Design review of an antibody Fv against an Actinomycetota ester cyclase

Ester cyclase target sequence: MESENAQQFDITMETFDHPRYEIIPTGDVYDGPEEVAGYYRETRSAFPDQRNEGAVFWHTDEGVVTEFYLLGTMKGAIRGFPPTGRSFRVRMTAYFIFAPKSDGIIIERIYFDLYTFLRQIGLLEAAALTGREFPADGGIPIEEDR

Starting Fv, numbered sequentially along each chain: VH: QVQLQESGAEVMKPGASVKISCKATGYTSTDSDDEWVKQRPGHGLEWIGEIFMEAGIAYYNEKFKGKATFTADTSSNTAYMQLSSLTSEDSAVYYCARKEKENEYWGQGTTLTVSS VL: DIELTQSPATLSVTPGDSVSLSCRASQSVDEILHWYQQKSHESPRLLIKYATTRTSGIPSRFSGSGSGTDFTLSINSVETEDFGMYFCQQGYSLPRTFGGGTKLEIK

The predicted pose of the binder on its target:
């Protein structure tokens, strides 16, 4: 992820001893290096072309807030849905928290419009046709940076 | 600056195979998609498919399955497309394009002529 | 496959004219529609991405609009370097597809 404000800012969660990834729209939490790595593998399998564009950054007392477009194409199966071959472009907000109170923990907290994401990749219509409610705790994983 | 350099023009006989290269020079990321596009006079542009360089994972337009095969060599930042069982319909200019982050780069094109 | 139909096939204009090029998709591509310029003997060049966003270095006289199935590339006050082919491409669904192109030529 590149900065547009002053300097390039690039955070790779896998390089930290205790990463924590929070996906606010779905409620998913991946805590620790193994769970975070598993999340990255799952999303790279389903969205191998995933990338960021248009990043901007703001510094806070506890870390960094960034906004960017996340792009990708559903080329692999995920959560029991076959690949749709459809692309998405969704504006994301990620809050990277380096709180001293957590002693070496880094949190990436993600906010985005889940409805738009599901519509773009063709999963919203599939869920409606089956009559099943889309799982709130098992939404589509989103990777911020590769 | 990033530049994509394709292999030079080729003249081939029907039934042969050819391998077109697309080498990136300058700073690039292996975390990129390389795409291949065919252009024939009067037929416009056709998307052949793409390969994700880091993993070597390819996706093909159904029209080109069995005709085109993509490979990648990340150590040299080079993508390859092999075209097999050549016919006159394969005579075209072939472009590679690389999409990474906020940028898109195009090769200069490789002219392939298939003649008896 | 999503078919893209471009019209007109040819636009003959005088430098200084303003023009609009149309691209219609056979089904919705949301806003994931891109415009390329190709001058004679050159590679395609990305002008507009995601229907409306000019790429770096593209003059402000180029603009894009539309979503869903109907898209327009507008060129205000055509300049001599603008003559050439213009293609739309949908990036929404695999396989990616291109329109047949519009040739912008001098009258």
């Amino acid at each position: 992820m590149e900065s547009e404000n002053a300097q390039q800012f690039d955070i790779t969660m896998e390089t930290f001893d205790h990463p924590r990834y929070e996906i606010i729209p779905t409620g998913d939490v991946y805590d620790g290096p193994e769970e975070v790595a598993g999340y990255y593998r799952e999303t790279r399998s389903a969205f191998p072309d995933q990338r960021n564009e248009g990043a901007v950054f703001w510094h806070t007392d506890e870390g960094v807030v960034t906004e960017f477009y996340l792009l990708g194409t559903m080329k692999g199966a995920i959560r029991g849905f076959p690949p749709t071959g459809r692309s998405f472009r969704v504006r994301m907000t990620a809050y990277f928290i380096f709180a001293p109170k957590s002693d070496g923990i880094i949190i990436e907290r993600i906010y985005f419009d889940l409805y738009t994401f599901l519509r773009q990749i063709g999963l919203l219509e599939a869920a409606a046709l089956t009559g099943r409610e889309f799982p709130a705790d098992g939404g589509i994983p989103i990777e911020e940076d590769r | 600056q990033v530049q994509l350099q394709e292999s030079g023009a080729e003249v081939m006989k029907p039934g042969a195979s050819v391998k077109i290269s697309c080498k990136a020079t300058g700073y690039t990321s292996t975390d990129s998609d390389d795409e291949w596009v065919k252009q024939r006079p009067g037929h416009g542009l056709e998307w052949i498919g793409e390969i994700f360089m880091e993993a070597g994972i390819a996706y093909y337009n159904e029209k080109f399955k069995g005709k085109a095969t993509f490979t990648a060599d990340t150590s040299s930042n080079t993508a390859y497309m092999q075209l097999s069982s050549l016919t006159s319909e394969d005579s075209a200019v072939y472009y590679c394009a690389r999409k990474e982050k906020e940028n898109e780069y195009w090769g200069q094109g490789t002219t392939l002529t298939v003649s008896s | 496959d999503i078919e893209l139909t471009q019209s007109p096939a040819t636009l003959s204009v005088t430098p200084g004219d303003s023009v609009s090029l149309s691209c219609r998709a056979s089904q919705s591509v949301d806003e994931i529609l891109h415009w390329y310029q190709q001058k004679s003997h050159e590679s395609p060049r990305l002008l507009i991405k995601y229907a409306t966003t000019r790429t770096s270095g593209i003059p402000s006289r180029f603009s894009g609009s539309g979503s869903g199935t109907d898209f327009t590339l507008s060129i205000n006050s055509v300049e001599t370097e603008d003559f050439g082919m213009y293609f739309c491409q949908q990036g929404y669904s695999l396989p990616r597809t291109f329109g047949g192109g519009t040739k912008l030529e001098i009258k």

All structures and binding outcomes described here are computational predictions, not measurements.

Variant 1. Heavy-chain D33R + light-chain Y50N + light-chain S93R was predicted to bind far worse than the starting sequence. Heavy-chain D33 had sat near the like-charged target D49, and light-chain Y50 had packed against target L71 and R89. The Fv adopted a different pose, with heavy-chain R33 pairing with target D17, light-chain R93 with target D103, and light-chain N50 resting on target P33. The new salt bridges evidently did not make up for the original interface.

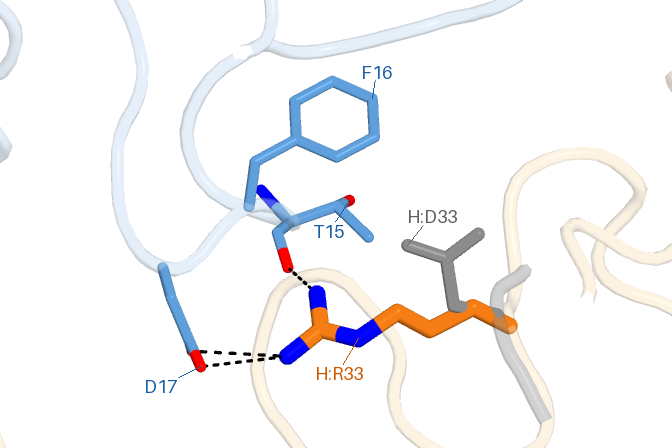
Heavy-chain D33R near target T15, F16 and D17, with the old binder laid onto the new pose (old side chain gray, new side chain orange, target residues blue). In every panel, a dashed line is a polar contact in that particular model; the text counts only contacts that most of the models share.

Variant 2. Against the target, light-chain D30G + Y50F + R96I performed far worse in prediction than the parent sequence, still the starting Fv. Light-chain D30 had formed a salt bridge with target R119 and a hydrogen bond to target Q120, while light-chain R96 had hydrogen-bonded to target T73 and S87. Neither replacement could supply those side-chain bonds, but the variant gave no reliable pose, so the cause remained uncertain.

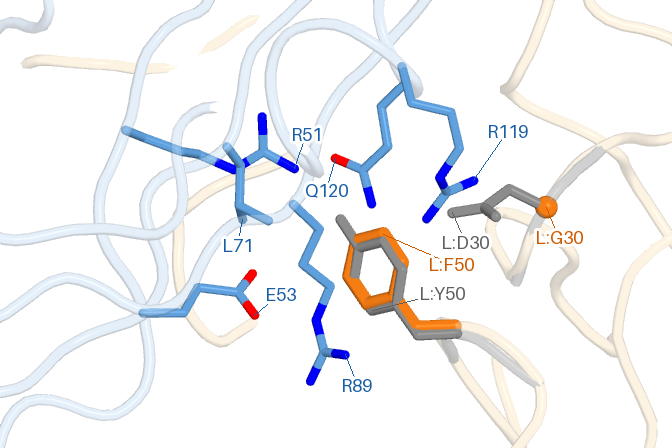
Light-chain Y50F and D30G, laid onto the earlier pose, with target L71, R89, R119 and Q120.

Variant 3. Introducing heavy-chain F52L improved predicted binding, and this variant became the parent sequence. In CDR-H2, leucine packed against target loop residue P48, as phenylalanine had. Heavy-chain Y59 gained packing against target K75, while heavy-chain E54 lost its salt bridge with target R44. The smaller hydrophobic side chain may have let the CDR settle more comfortably against the target.

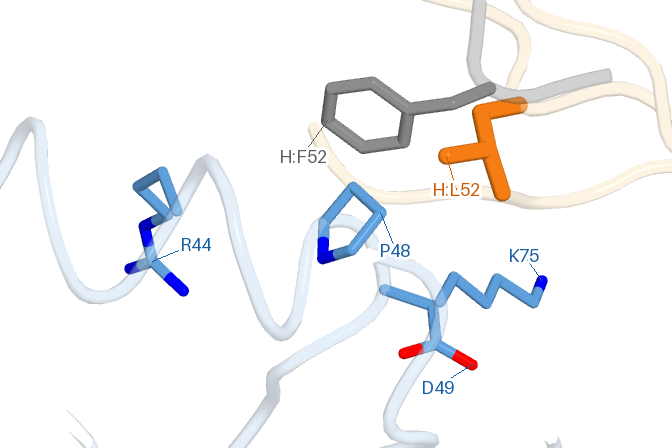
Heavy-chain F52L with target R44, P48, D49 and K75.

Variant 4. Heavy-chain E100W + light-chain I32K + light-chain L94D shifted predicted binding favorably, and all three changes were carried forward. In CDR-L3, D94 exchanged leucine's packing for a salt bridge with target K75 and kept the backbone hydrogen bond to target G85. In CDR-L1, K32 still packed against target S87 and F88 and added a hydrogen bond to target Q120. Heavy-chain W100 made no lasting contact, and E100 had only grazed target R51. The new polar bonds plausibly helped, though this variant could not separate the contributions.

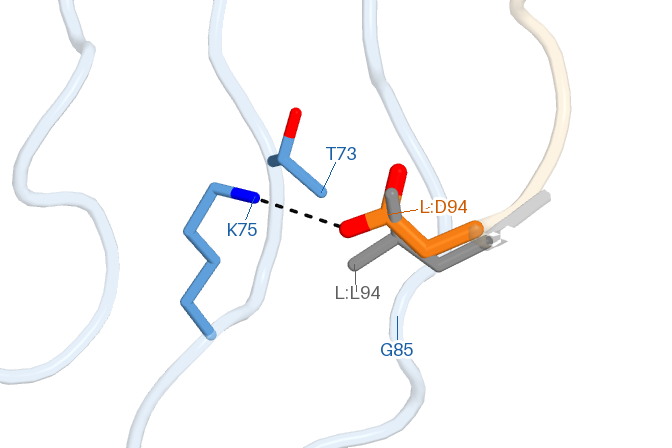
Light-chain L94D with target T73, K75 and G85.

Variant 5. Heavy-chain Y59D + light-chain S93Y + light-chain D94L likely made the Fv a far looser binder than the new parent sequence. Light-chain L94 kept the backbone bond to target G85 but could not pair with target K75. Heavy-chain D59 formed its own salt bridge to that lysine while losing tyrosine's packing on target P48, and light-chain Y93 packed against target R86. Supplying an acid from another position was apparently not enough in this combination.

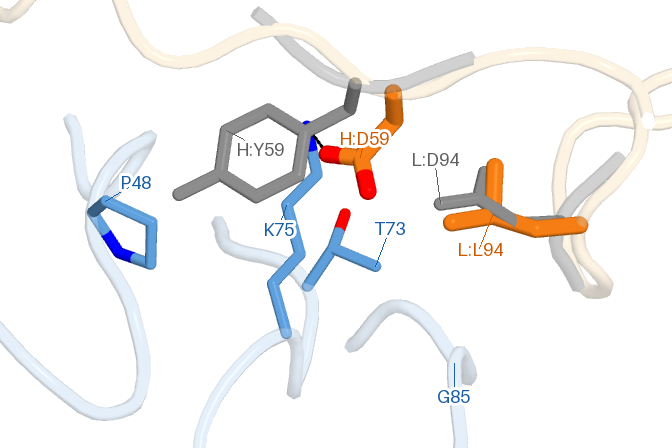
Light-chain D94L and heavy-chain Y59D with target P48, T73, K75 and G85.

Variant 6. Light-chain D94L alone was predicted to bind far worse than the parent sequence. The pose shifted, and leucine left target K75 and G85 to pack against target V29 and I140, with a backbone bond to target G27. Because this reversal was isolated, it suggested that the aspartate's salt bridge helped hold CDR-L3 in place in this parent sequence.

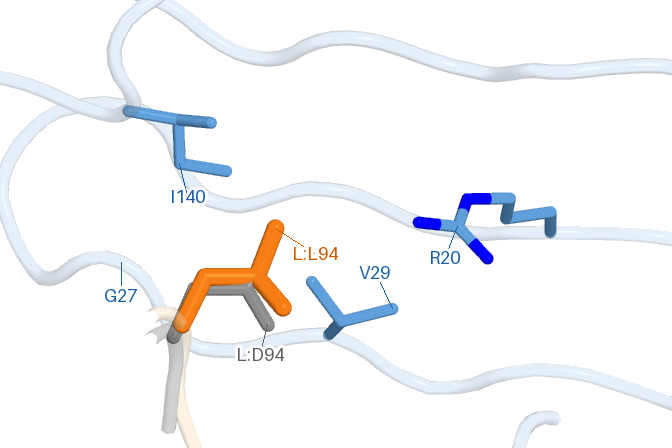
Light-chain D94L near target R20, G27, V29 and I140, with the old binder laid onto the new pose.

Variant 7. In prediction, light-chain K32F performed on par with the parent sequence and was not kept. Phenylalanine gave up the hydrogen bond to target Q120 but packed more broadly, across target S87, F88, R89 and Q120. Light-chain Y92 also lost bonds to target R86 and S87 while gaining contact with target Q120. Added packing seemed to balance the lost hydrogen bonds, so lysine was not uniquely suited to this position.

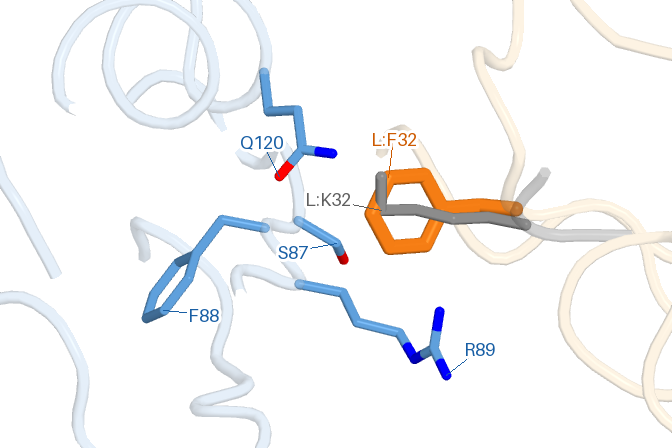
Light-chain K32F with target S87, F88, R89 and Q120.

Variant 8. Introducing light-chain K32L + Y50T + R96T brought a decline in predicted binding. Light-chain L32 packed against target S87 and R89 but no longer reached target F88 or Q120. Light-chain T50 still touched target R89, and light-chain T96 left the vicinity of the like-charged target K75 without finding a steady partner. Three smaller side chains may have filled the interface less well, though no single change could be blamed.

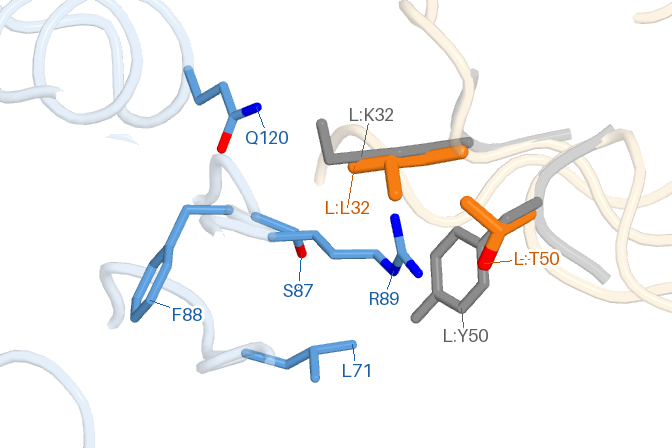
Light-chain K32L and Y50T with target L71, S87, F88, R89 and Q120.

Variant 9. Light-chain R96W left predicted binding about where it was, and the parent sequence stayed. Tryptophan removed the positive charge near target K75 and packed against target strand residue T73, while heavy-chain Y59 lost its contact with target P48. These effects may have offset each other, and arginine appeared dispensable when a large aromatic took its place.

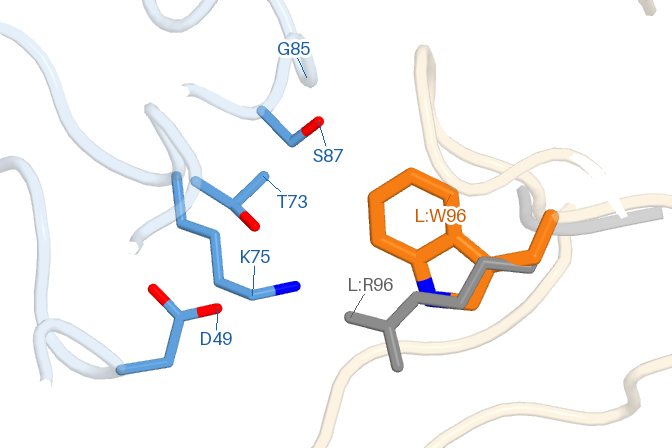
Light-chain R96W with target D49, T73, K75, G85 and S87.

Variant 10. Heavy-chain K101G + heavy-chain E102D + light-chain D94L likely produced a far looser binder, and the pose shifted. In CDR-H3, G101 made only glancing contacts, as lysine had. The shorter D102 remained beside the like-charged target E53 but lost the hydrogen bond to the backbone of target G54. Light-chain L94 packed against target T73, K75 and G85 without a salt bridge. Since D94L had been costly alone, the heavy-chain changes could not be judged.

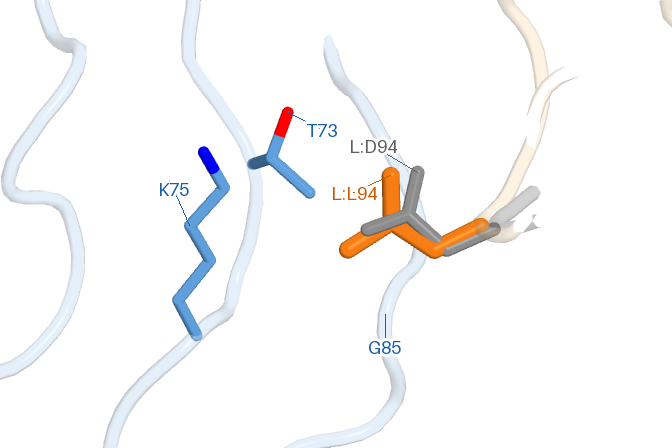
Light-chain D94L with target T73, K75 and G85.

Variant 11. Heavy-chain D33R + heavy-chain E50R + light-chain Y50R was predicted to bind far worse, with no dependable pose. In the parent sequence, heavy-chain D33 and E50 formed salt bridges with target R51 and K75, respectively, and light-chain Y50 packed against target R89. Each change would have placed an arginine opposite a basic residue. Repulsion was therefore a reasonable inference, even though heavy-chain E50 had itself been close to the acidic target D49.

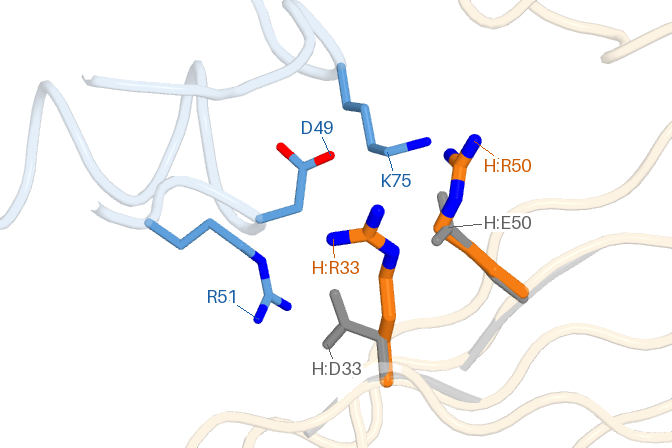
Heavy-chain D33R and E50R, laid onto the earlier pose, with target D49, R51 and K75.

Variant 12. Against the target, light-chain S93E performed on par with the parent sequence in prediction and was not adopted. Serine had only brushed target T84, G85 and R86. Glutamate packed against target R86 but formed no salt bridge, which may explain why an acid beside an arginine brought no gain.

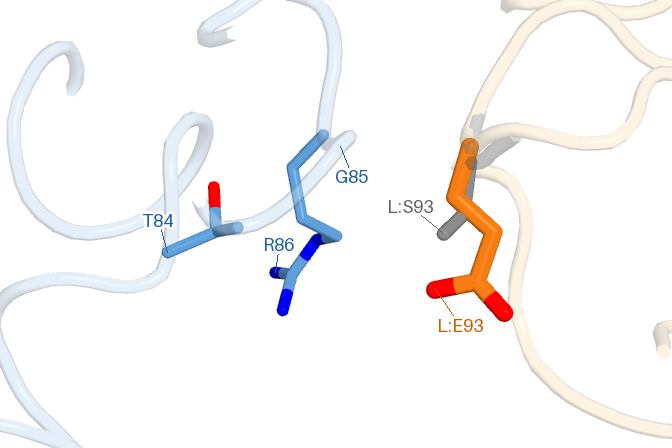
Light-chain S93E with target T84, G85 and R86.

Variant 13. Introducing heavy-chain K101Q gave no real shift in predicted binding, so lysine was retained. It had made only marginal contact with target R51 and E53, and glutamine made no consistent contact. The charge at this CDR-H3 position seemed to matter little.

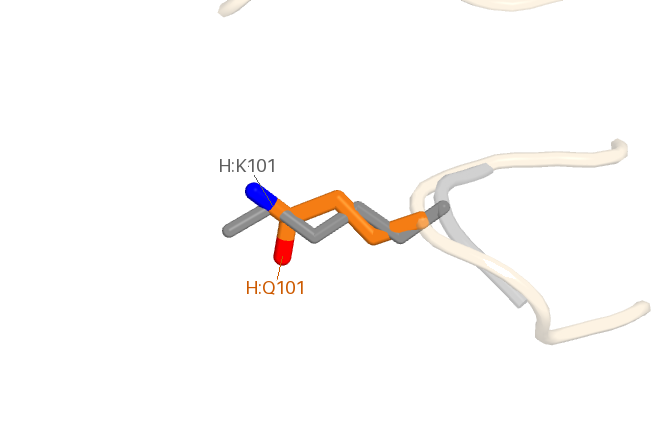
Heavy-chain K101Q, with no target residue close enough to be drawn.

Variant 14. Heavy-chain L52K + heavy-chain E102S + light-chain D94N shifted predicted binding sharply for the worse. Heavy-chain L52 had packed against target P48, heavy-chain E102 had bonded to the backbone of target G54, and light-chain D94 had paired with target K75. The changes put a charge at a hydrophobic contact and neutralized both acids. Any of these could have contributed, and no trustworthy pose emerged to distinguish them.

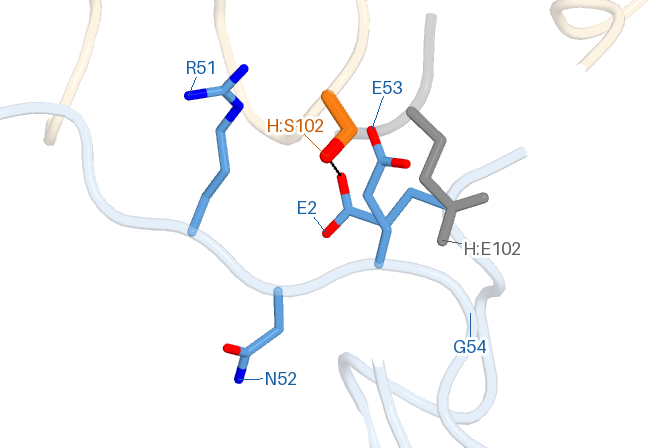
Heavy-chain E102S with target E2, R51, N52, E53 and G54.

Variant 15. Light-chain V29I likely made the Fv neither tighter nor looser, and it was not kept. Neither valine nor isoleucine made steady contact with the target from this CDR-L1 position, so the extra carbon presumably had little bearing on the interface.

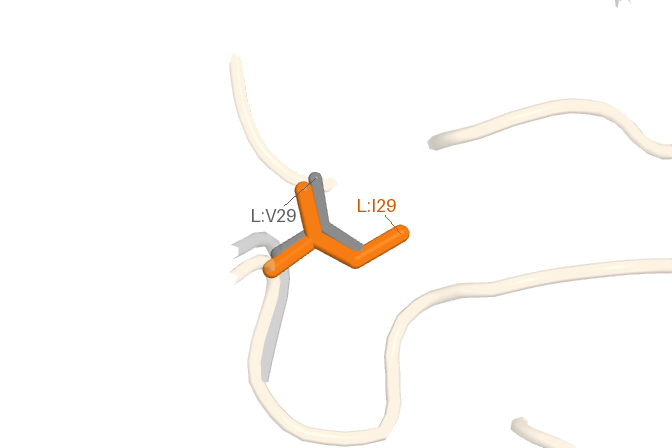
Light-chain V29I, with no target residue close enough to be drawn.

Variant 16. Light-chain G91V + S93E + D94L was predicted to bind about as well as the parent sequence, which stayed in place. Light-chain V91 kept the backbone bond to target S87, E93 packed against target R86, and L94 replaced the salt bridge with packing on target T73, K75 and G85. Light-chain R96 moved away from target K75 and regained hydrogen bonds to target T73 and S87. This arrangement may have compensated for the missing aspartate, suggesting that the cost of D94L depended on its neighbors. The roles of G91V and S93E in that compensation were not separated.

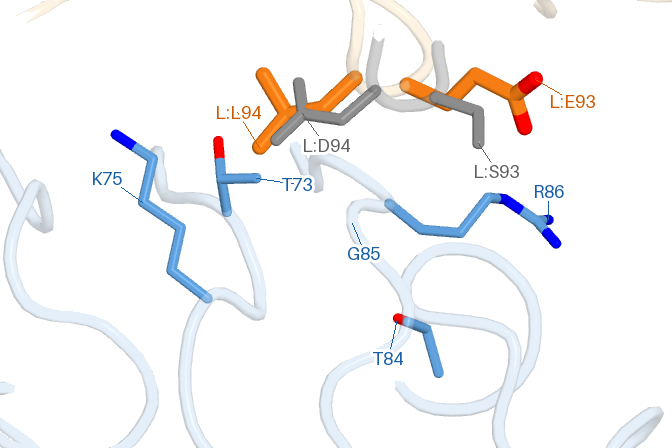
Light-chain D94L and S93E with target T73, K75, T84, G85 and R86.

Variant 17. In prediction, light-chain D30L performed far worse than the parent sequence. Leucine packed against target Q120 but lost the salt bridge with target helix residue R119. The neighboring salt bridge between light-chain E31 and target R89 also disappeared. The aspartate probably helped anchor CDR-L1, an interpretation consistent with the earlier combination containing D30G.

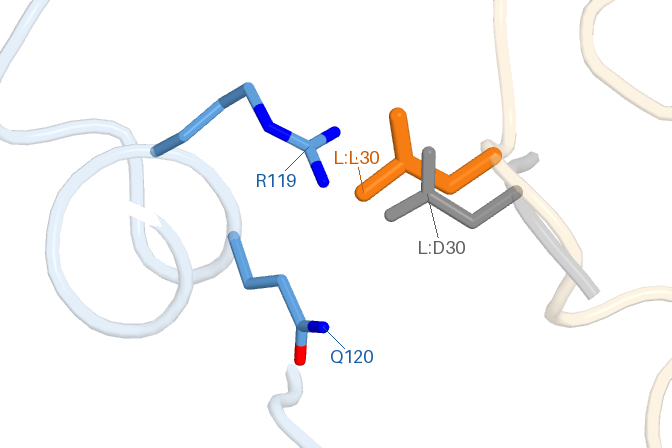
Light-chain D30L with target R119 and Q120.

The best design overall was variant 4, which carried heavy-chain F52L + E100W and light-chain I32K + L94D. It was predicted to bind far better than the starting Fv, and its interface was modelled with confidence.

Final sequence: VH: QVQLQESGAEVMKPGASVKISCKATGYTSTDSDDEWVKQRPGHGLEWIGEILMEAGIAYYNEKFKGKATFTADTSSNTAYMQLSSLTSEDSAVYYCARKWKENEYWGQGTTLTVSS VL: DIELTQSPATLSVTPGDSVSLSCRASQSVDEKLHWYQQKSHESPRLLIKYATTRTSGIPSRFSGSGSGTDFTLSINSVETEDFGMYFCQQGYSDPRTFGGGTKLEIK

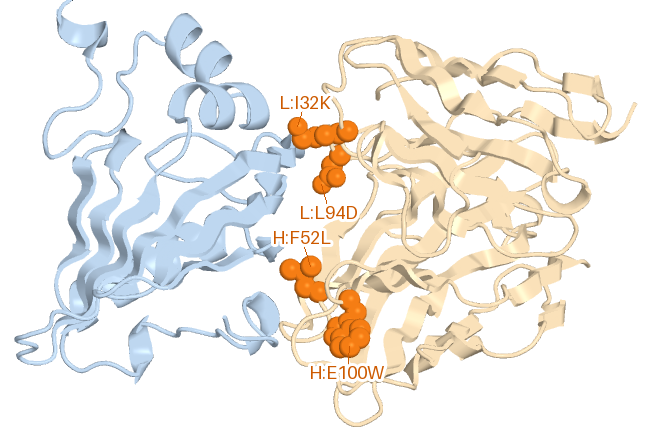
The final complex, with the target in pale blue, the binder in pale orange and side chains that differ from the start as orange spheres.

The predictions favored acidic side chains facing this target's basic residues. The strongest evidence was for light-chain D30 opposite target R119 and light-chain D94 opposite target K75, although a remodelled CDR-L3 tolerated leucine at position 94. Further salt bridges joined heavy-chain D33, heavy-chain E50 and light-chain E31 to target R51, K75 and R89, respectively, and light-chain K49 to target E53. These were not tested singly, nor was the bond from heavy-chain E102 to the backbone of target G54.

Alongside these charges, light-chain positions 91, 92 and 94 made backbone bonds to the target strand at G85 and S87. Target P48 was covered by heavy-chain Y59 and heavy-chain position 52, where leucine was favored over phenylalanine. Light-chain Y50 packed against target R89, and every combination replacing it fared worse. Large side chains were acceptable at light-chain positions 32 (lysine or phenylalanine) and 96 (arginine or tryptophan), while single changes at light-chain 29 and 93 and heavy-chain 101 made little difference.

The predictions argued against replacing either key light-chain aspartate with leucine alone, placing several arginines opposite the target's basic residues, or shrinking light-chain positions 32, 50 and 96 together.